Researcher: How does a binder grip a site where hydrophobic side chains and exposed strand backbone lie beside proline-containing loops and charged residues? It has to cover the greasy patches without stranding polar groups. Here the binder is a nanobody, and the target is the Paraglomus protein 2360_t:CDS:1, possibly just one domain of it.

Target sequence: MSLTEEYNIAHSRVELKFSCQDLPDLDYLSKTDAQIFLEVYNPKIKSWVAHPWRSDIVDNSLNPKFVKGFEIDFFFEELQKLKFIVVDVDKPKQPEWRAQEFVGTFECDLGSIVGSPGGKILGSLKDPNHPNKDRGKIIVTAEELIENKTEARHGF

Starting nanobody: QVQLQESGGGLVQAGGSLRLSCKASGITVSDYAITWYRQAPGKERELVALIDDDGLIWTVDSVKGRFTISRDNVQNTVYLEMNNLKPEDTAVYYCNAGNANTAGYYWGQGTQVTVSS

The predicted pose of the binder on its target:
């Protein structure tokens, strides 16, 4: 007889990695130092909530490849909406993206990234104040993290 | 168990001042980005001010020069000092705690601020 104590939350741990392509050069007098900020949608309050994670800053590039990944729990039965905000960093001691030069945003579901072939999506960056202007692309790659899950469940 | 408790709200006339407190238990506030949000009836919850784990601060332009965020690590509390209050500042104010290592956010229950003309 197999007695199984099921302590499951249907989820996995994923790491998102980022690059951008063809970012606009919004200020010809300064170099483009790109950084990604993150907001997560909270459906209970129907609002976007700032996440403290930030990418590294990639200096002087319109096609940045970011090194720092973002780790998040992927819950298979939840809609997890993410908003990626790309800025050109002018004030590195300001912790909020609204203090920086805005480039564009991309909204997606985490499940759409994880479920895409190769765990990869290409998104068009948008600026609502300039909706007809090309703001470049963001590439997001998701990789499920292989955790060494040889430990017992909590409660043993 | 993590708890955030807002206090210091109330009814005040335009031009008046209030100080909101966000007292935390179960976490150390200096390990978190602590953010004040506000929500007026029928509107989305909006970001007002934050202090990150390095102590860097930001406030939204509509309250810049009037609101000041600060942190007291001894009392494990974050404050929002609100001066020169206006009727448009009327809202429920919530504090939020998050860091890059958490899957979610901690929220307080909110404190009502009402500014009469």
């Amino acid at each position: 007889m197999s007695l199984t104590e099921e302590y499951n939350i249907a989820h996995s741990r994923v790491e998102l990695k980022f690059s951008c392509q063809d970012l606009p050069d919004l200020d010809y007098l300064s170099k483009t130092d790109a950084q990604i900020f993150l907001e997560v949608y909270n459906p209970k309050i129907k609002s976007w909530v700032a996440h403290p994670w930030r990418s590294d800053i990639v200096d002087n590039s319109l096609n940045p490849k970011f090194v720092k990944g973002f780790e998040i729990d992927f819950f298979f039965e939840e809609l997890q909406k993410l908003k990626f905000i790309v800025v050109d960093v002018d004030k590195p001691k300001q912790p909020e993206w609204r203090a920086q030069e805005f480039v564009g945003t991309f909204e997606c579901d985490l499940g759409s990234i994880v479920g895409s072939p190769g765990g990869k999506i290409l998104g068009s960056l948008k600026d609502p104040n300039h909706p007809n202007k090309d703001r470049g692309k963001i590439i997001v790659t998701a990789e499920e993290l292989i955790e060494n899950k040889t430990e017992a469940r909590h409660g043993f | 168990q993590v708890q955030l408790q807002e206090s210091g709200g109330g009814l005040v006339q335009a031009g008046g001042s209030l100080r909101l407190s966000c007292k935390a238990s179960g976490i150390t506030v200096s390990d978190y980005a602590i953010t004040w949000y506000r929500q007026a009836p029928g509107k989305e919850r909006e970001l007002v001010a934050l202090i990150d784990d390095d102590g860097l601060i930001w406030t939204v332009d509509s309250v810049k020069g009037r609101f000041t965020i600060s942190r007291d690590n001894v009392q494990n509390t974050v404050y929002l000092e609100m001066n020169n209050l206006k009727p448009e500042d009327t809202a429920v104010y919530y504090c939020n705690a998050g860091n890059a290592n958490t899957a979610g956010y901690y929220w307080g229950q909110g404190t009502q601020v009402t500014v009469s003309s």

Modeller: All the structures and outcomes are predictions, with no binding measured. Numbering runs sequentially along each chain, without an antibody scheme. Initially, the binder's framework residues Y37, R45 and W107 meet the target around I45 and V49, CDR2 gathers around target P95, and CDR1 and CDR3 cover the stretch from V49 to W53. This design is our first baseline.

Researcher: In CDR2, binder L56 rests on target K93 and P95, and W58 on P95, E96 and R98. How does L56Y+W58N compare with the baseline in predicted affinity?

Modeller: It falls far short, with no reliable pose. Asparagine cannot replace tryptophan's broad surface against proline, and tyrosine may fit poorly, but either substitution could be responsible.

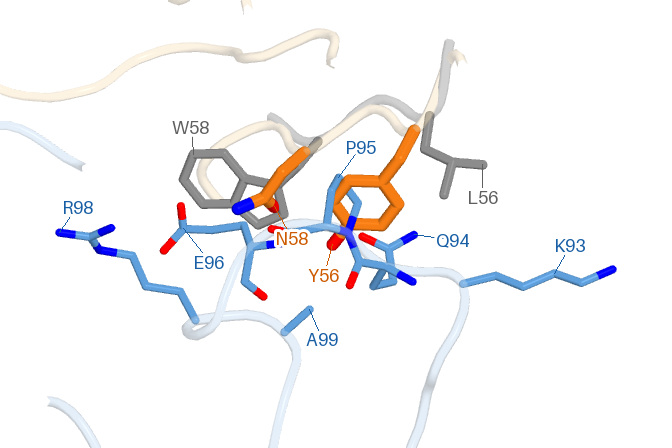
L56Y+W58N laid onto the baseline pose near target K93, P95, E96 and R98, with old side chains gray, new ones orange and target residues blue. Each close-up shows one of several predicted models, with close polar atoms joined by dashes; the text follows the consensus of the predictions, so the two can differ.

Researcher: Binder Y105, in CDR3, lies against target V49, A50 and H51 and hydrogen-bonds to the backbone of the latter two. Would Y105L hold the target more firmly?

Modeller: No, much less firmly in the prediction. The pose shifts, leucine only grazes target E96 and R98, and binder A100 leaves target W53. Hydrophobicity alone seems insufficient here.

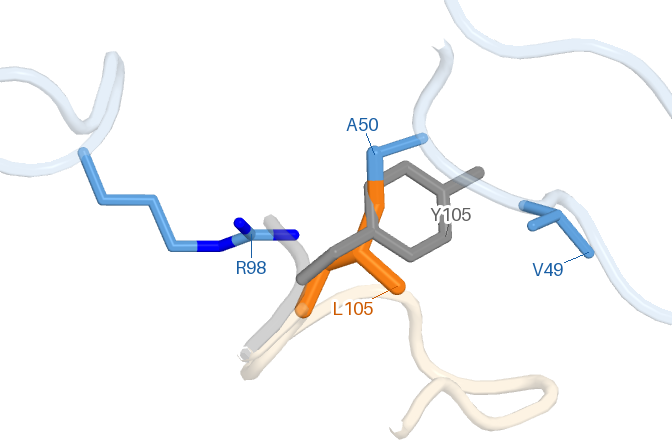
Y105L with the old binder laid onto the new pose, showing target V49, A50 and R98.

Researcher: Binder N99, also in CDR3, brushes target H51 and P52. Is binding impaired by N99F?

Modeller: Yes, predicted binding suffers severely, and no convincing complex forms. Such light contacts don't explain that, though a rigid ring might crowd the loop.

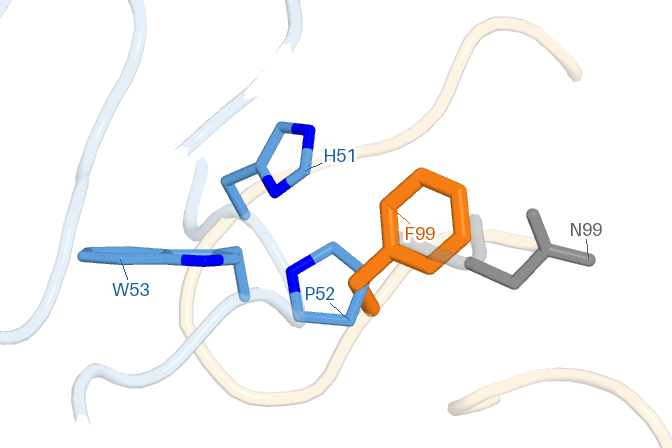
N99F laid onto the baseline pose beside target H51, P52 and W53.

Researcher: Y105V changes the binder tyrosine lying along target V49 to H51. Is it expected to enhance or reduce affinity?

Modeller: It is expected to reduce it greatly, leaving the pose uncertain. Valine probably lacks the reach and flat surface of the ring.

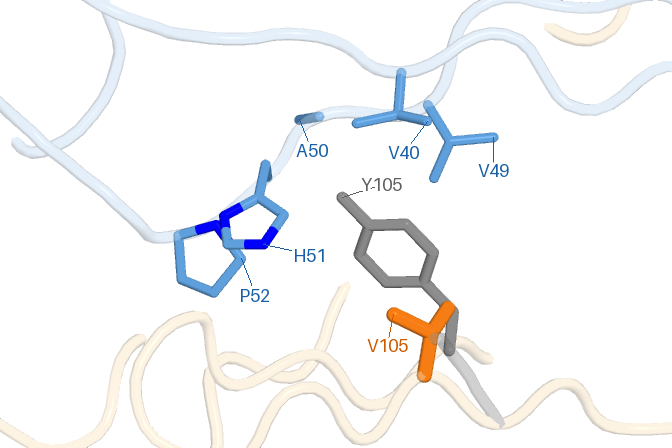
Y105V laid onto the baseline pose near target V40, V49, A50 and H51.

Researcher: In CDR3, A100 sits against target W53, and T102 grazes target H51. With A100G+T102V, would the complex be more or less stable?

Modeller: Much less stable, by prediction, with no dependable placement. Glycine removes a packing methyl and adds flexibility, while valine removes a hydroxyl. Either might unsettle the loop.

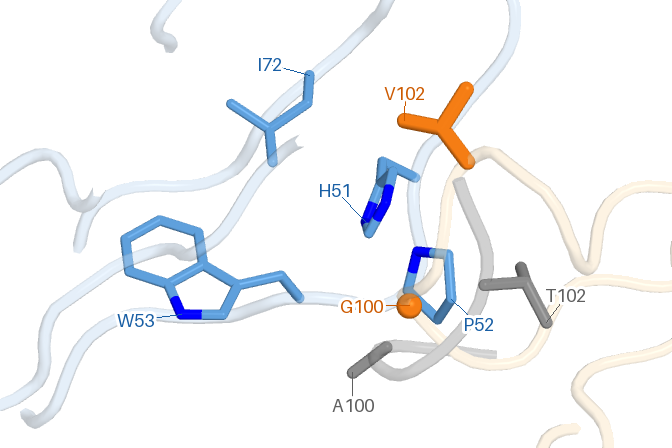
A100G+T102V laid onto the baseline pose near target H51, W53 and I72.

Researcher: Binder N96 and A103 lightly touch target V49 and D73, respectively, and Y105 lines V49 to H51. How does N96V+A103N+Y105R compare?

Modeller: Its predicted affinity is far below the baseline's, and its pose is unresolved. Losing the tyrosine could suffice, judging by the single mutants, so we learn little about the other substitutions.

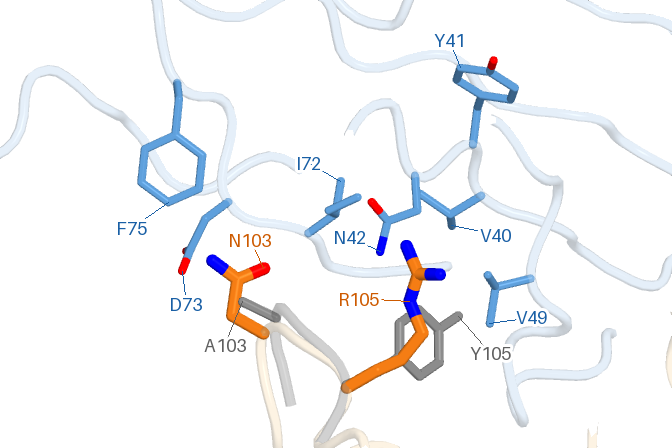
Y105R and A103N laid onto the baseline pose near target V49, I72 and D73.

Researcher: Would Y105D, putting a carboxylate where the binder's ring meets target V49, A50 and H51, give a firmer hold?

Modeller: No, the modelled hold is far weaker, with no trustworthy pose. Like leucine and valine, aspartate lacks the ring, and it would probably also bury a charge against hydrophobic surface.

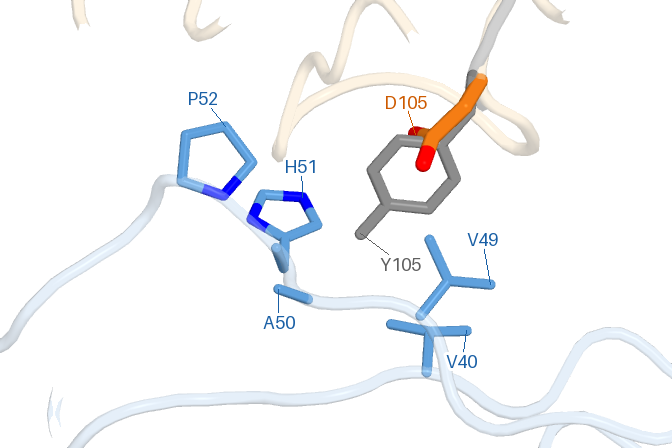
Y105D laid onto the baseline pose near target V40, V49, A50 and H51.

Researcher: Binder L56 contacts target K93 and P95, and A100 contacts target W53. Does L56F+A100Y impair binding?

Modeller: Yes, heavily in the prediction, which settles on no clear arrangement. Either ring may be too bulky. Both mutants with an aromatic at 56 fare badly, but neither isolates that change.

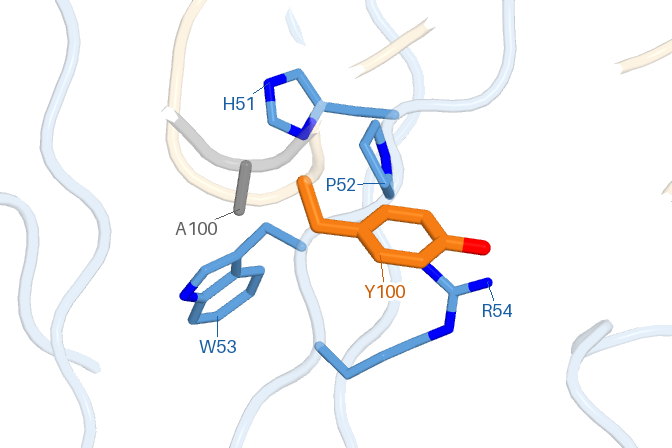
A100Y laid onto the baseline pose beside target H51, P52, W53 and R54.

Researcher: L50 and D52 of CDR2 both lean on target P95. Should L50A+D52Q enhance or reduce affinity?

Modeller: A large reduction is expected. Q52 still meets P95, but A50 of the binder makes no lasting contact. Binder Y105 gains target P52, while binder R45 loses its backbone hydrogen bond to target S47. Thinner packing around P95 is a plausible cause, though the lost charge may also matter.

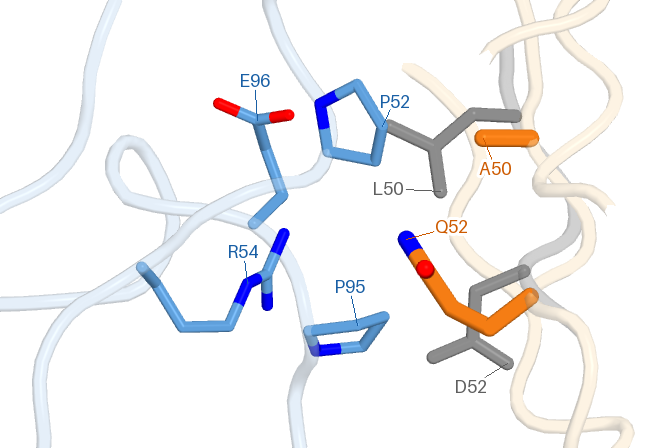
L50A+D52Q near target P52, R54, P95 and E96.

Researcher: In CDR3, A100 touches target W53, while G104 has no consistent partner. Would A100V+G104R make the complex more or less stable?

Modeller: More stable, in the prediction, so this mutant becomes the baseline. V100 keeps the W53 contact, R104 finds no steady partner, and binder D52 gains a salt bridge to target R54. Valine may fill the space better, or replacing glycine may stiffen the loop; the two cannot be separated.

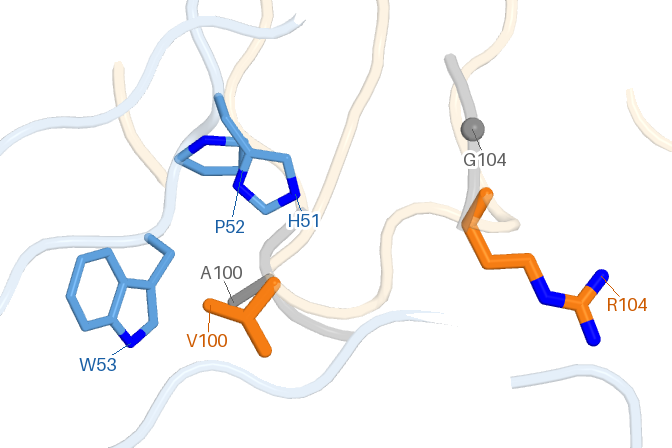
A100V+G104R beside target H51, P52 and W53.

Researcher: Binder D52 now pairs with target R54 and touches P95, while N96 and G98 skim target V49 and P52, respectively. How does D52G+N96Y+G98S compare?

Modeller: It falls far short in predicted affinity, without a credible pose. Glycine cannot form the salt bridge, and the larger residues may crowd the base of CDR3.

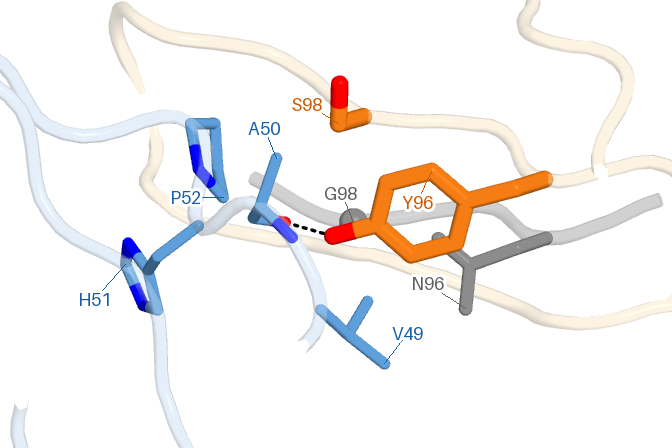
N96Y and G98S near target V49, A50, H51 and P52.

Researcher: Binder W58 covers target P95, E96 and R98, N99 brushes H51 and P52, and N101 brushes R13. Would W58K+N99F+N101Y grip more firmly?

Modeller: No, far less firmly as modelled, and the placement is unreliable. N99F is already damaging alone in the starting design, so the cost of losing tryptophan remains uncertain.

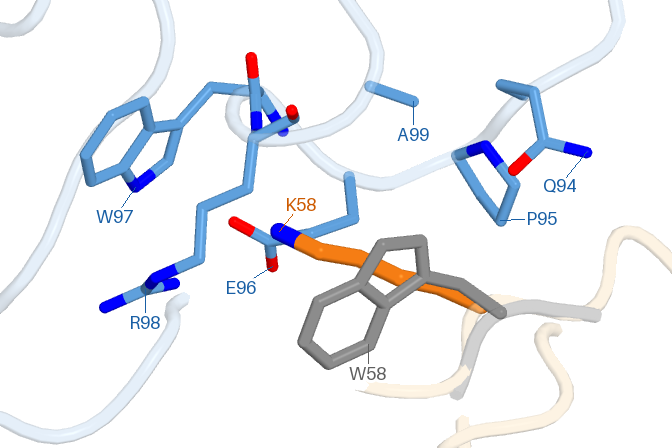
W58K laid onto the baseline pose near target P95, E96 and R98.

Researcher: Binder N101 and T102 graze target R13 and H51, respectively. Y105 rests on V49 and H51 and hydrogen-bonds to the A50 backbone. Is binding impaired by N101K+T102I+Y105V?

Modeller: Yes, the predicted loss is large, with no well-defined complex. Y105V is probably enough to explain it, although lysine near target R13 could add repulsion.

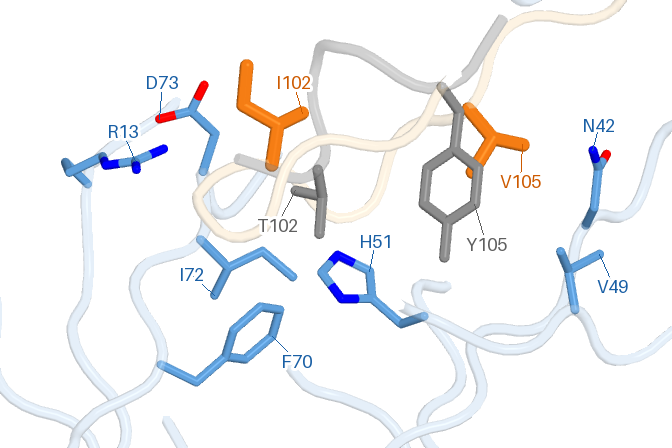
Y105V and T102I near target R13, V49, H51 and I72.

Researcher: In CDR1, A33 sits against target P52. Is A33M expected to enhance or reduce affinity?

Modeller: It is expected to enhance it, and M33 joins the baseline. Methionine reaches target A50 and H51 as well as P52, so its flexible chain probably fills space that alanine leaves empty. The gain comes despite binder D52 losing its salt bridge to target R54.

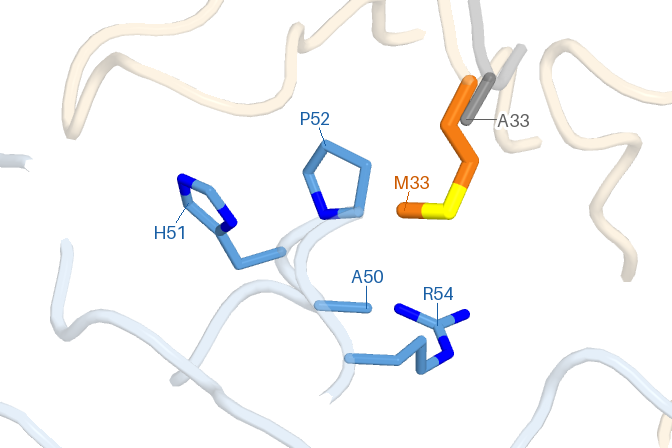
A33M beside target A50, H51, P52 and R54.

Researcher: Binder L56 lies on target K93 and P95, N99 skims H51 and P52, and T102 now has a backbone hydrogen bond with H51. Would L56K+N99T+T102A leave the complex more or less stable?

Modeller: About equally stable by prediction, so the baseline stays. K56 retains only P95, T99 grazes P52, and A102 has no persistent contact. Lysine's aliphatic stem may stand in for leucine, and the lost contacts appear dispensable in this combination.

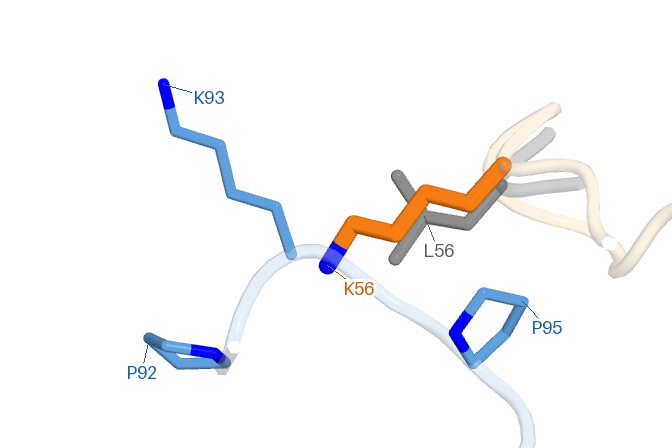
L56K beside target P92, K93 and P95.

Researcher: With binder N99 brushing target H51 and P52, T102 hydrogen-bonded to H51, and A103 now against target I72, how does N99K+T102S+A103L compare?

Modeller: It outperforms the baseline in predicted affinity and is carried forward. L103 nestles among target F70, I72, Q80 and L82. K99 gains a backbone hydrogen bond with H51, S102 preserves one, and the salt bridge from binder D52 to target R54 returns. Leucine filling a mostly hydrophobic patch is an attractive explanation, but no mutant isolates it.

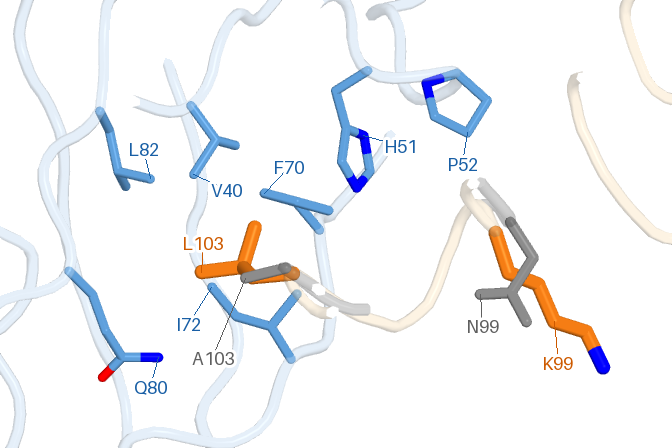
A103L and N99K near target H51, F70, I72, Q80 and L82.

Researcher: Which design is best overall?

Modeller: That one, carrying A33M+N99K+A100V+T102S+A103L+G104R. Its predicted binding is far better than the starting design's, and its interface is modelled with confidence.

Final nanobody: QVQLQESGGGLVQAGGSLRLSCKASGITVSDYMITWYRQAPGKERELVALIDDDGLIWTVDSVKGRFTISRDNVQNTVYLEMNNLKPEDTAVYYCNAGKVNSLRYYWGQGTQVTVSS

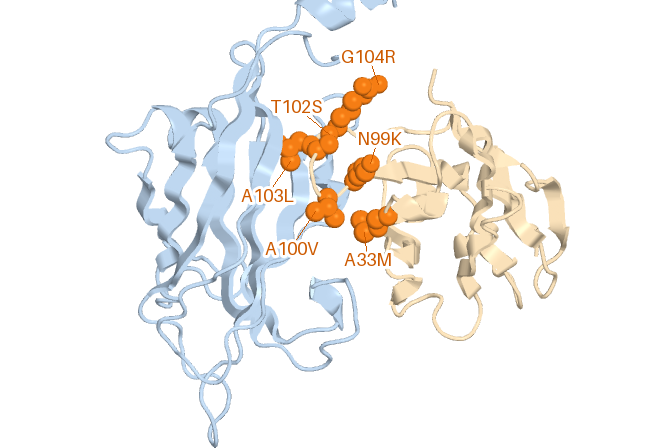
The whole final complex, with the target pale blue, the binder pale orange and side chains that differ from the start as orange spheres.

Researcher: What does this target want from a binder?

Modeller: The predictions favor a tyrosine at binder position 105, finally lying across target V40 and V49 to H51 and hydrogen-bonding to the V49 and A50 backbone. Framework Y37, R45 and W107 complete the cover around target I45 and V49. Methionine at 33 has the clearest support as an individual gain, extending the packing along target A50 to P52.

In CDR3, they favor moderate hydrophobic side chains, with V100 ending up on target P52 and L103 by F70, I72 and L82. Backbone hydrogen bonds link binder K99 and S102 to target H51, and binder N101 to target R13. In CDR2, they favor keeping L50 and W58 around target P95, with leucine or perhaps lysine at 56, and D52 within reach of target R54. Most of these preferences rest on combined substitutions.

The firmest predicted warnings are against leucine, valine or aspartate at binder 105 and phenylalanine at 99. Aromatics at 56 or 100, and trimming the side chains around target P95, also look unfavorable, though less certainly.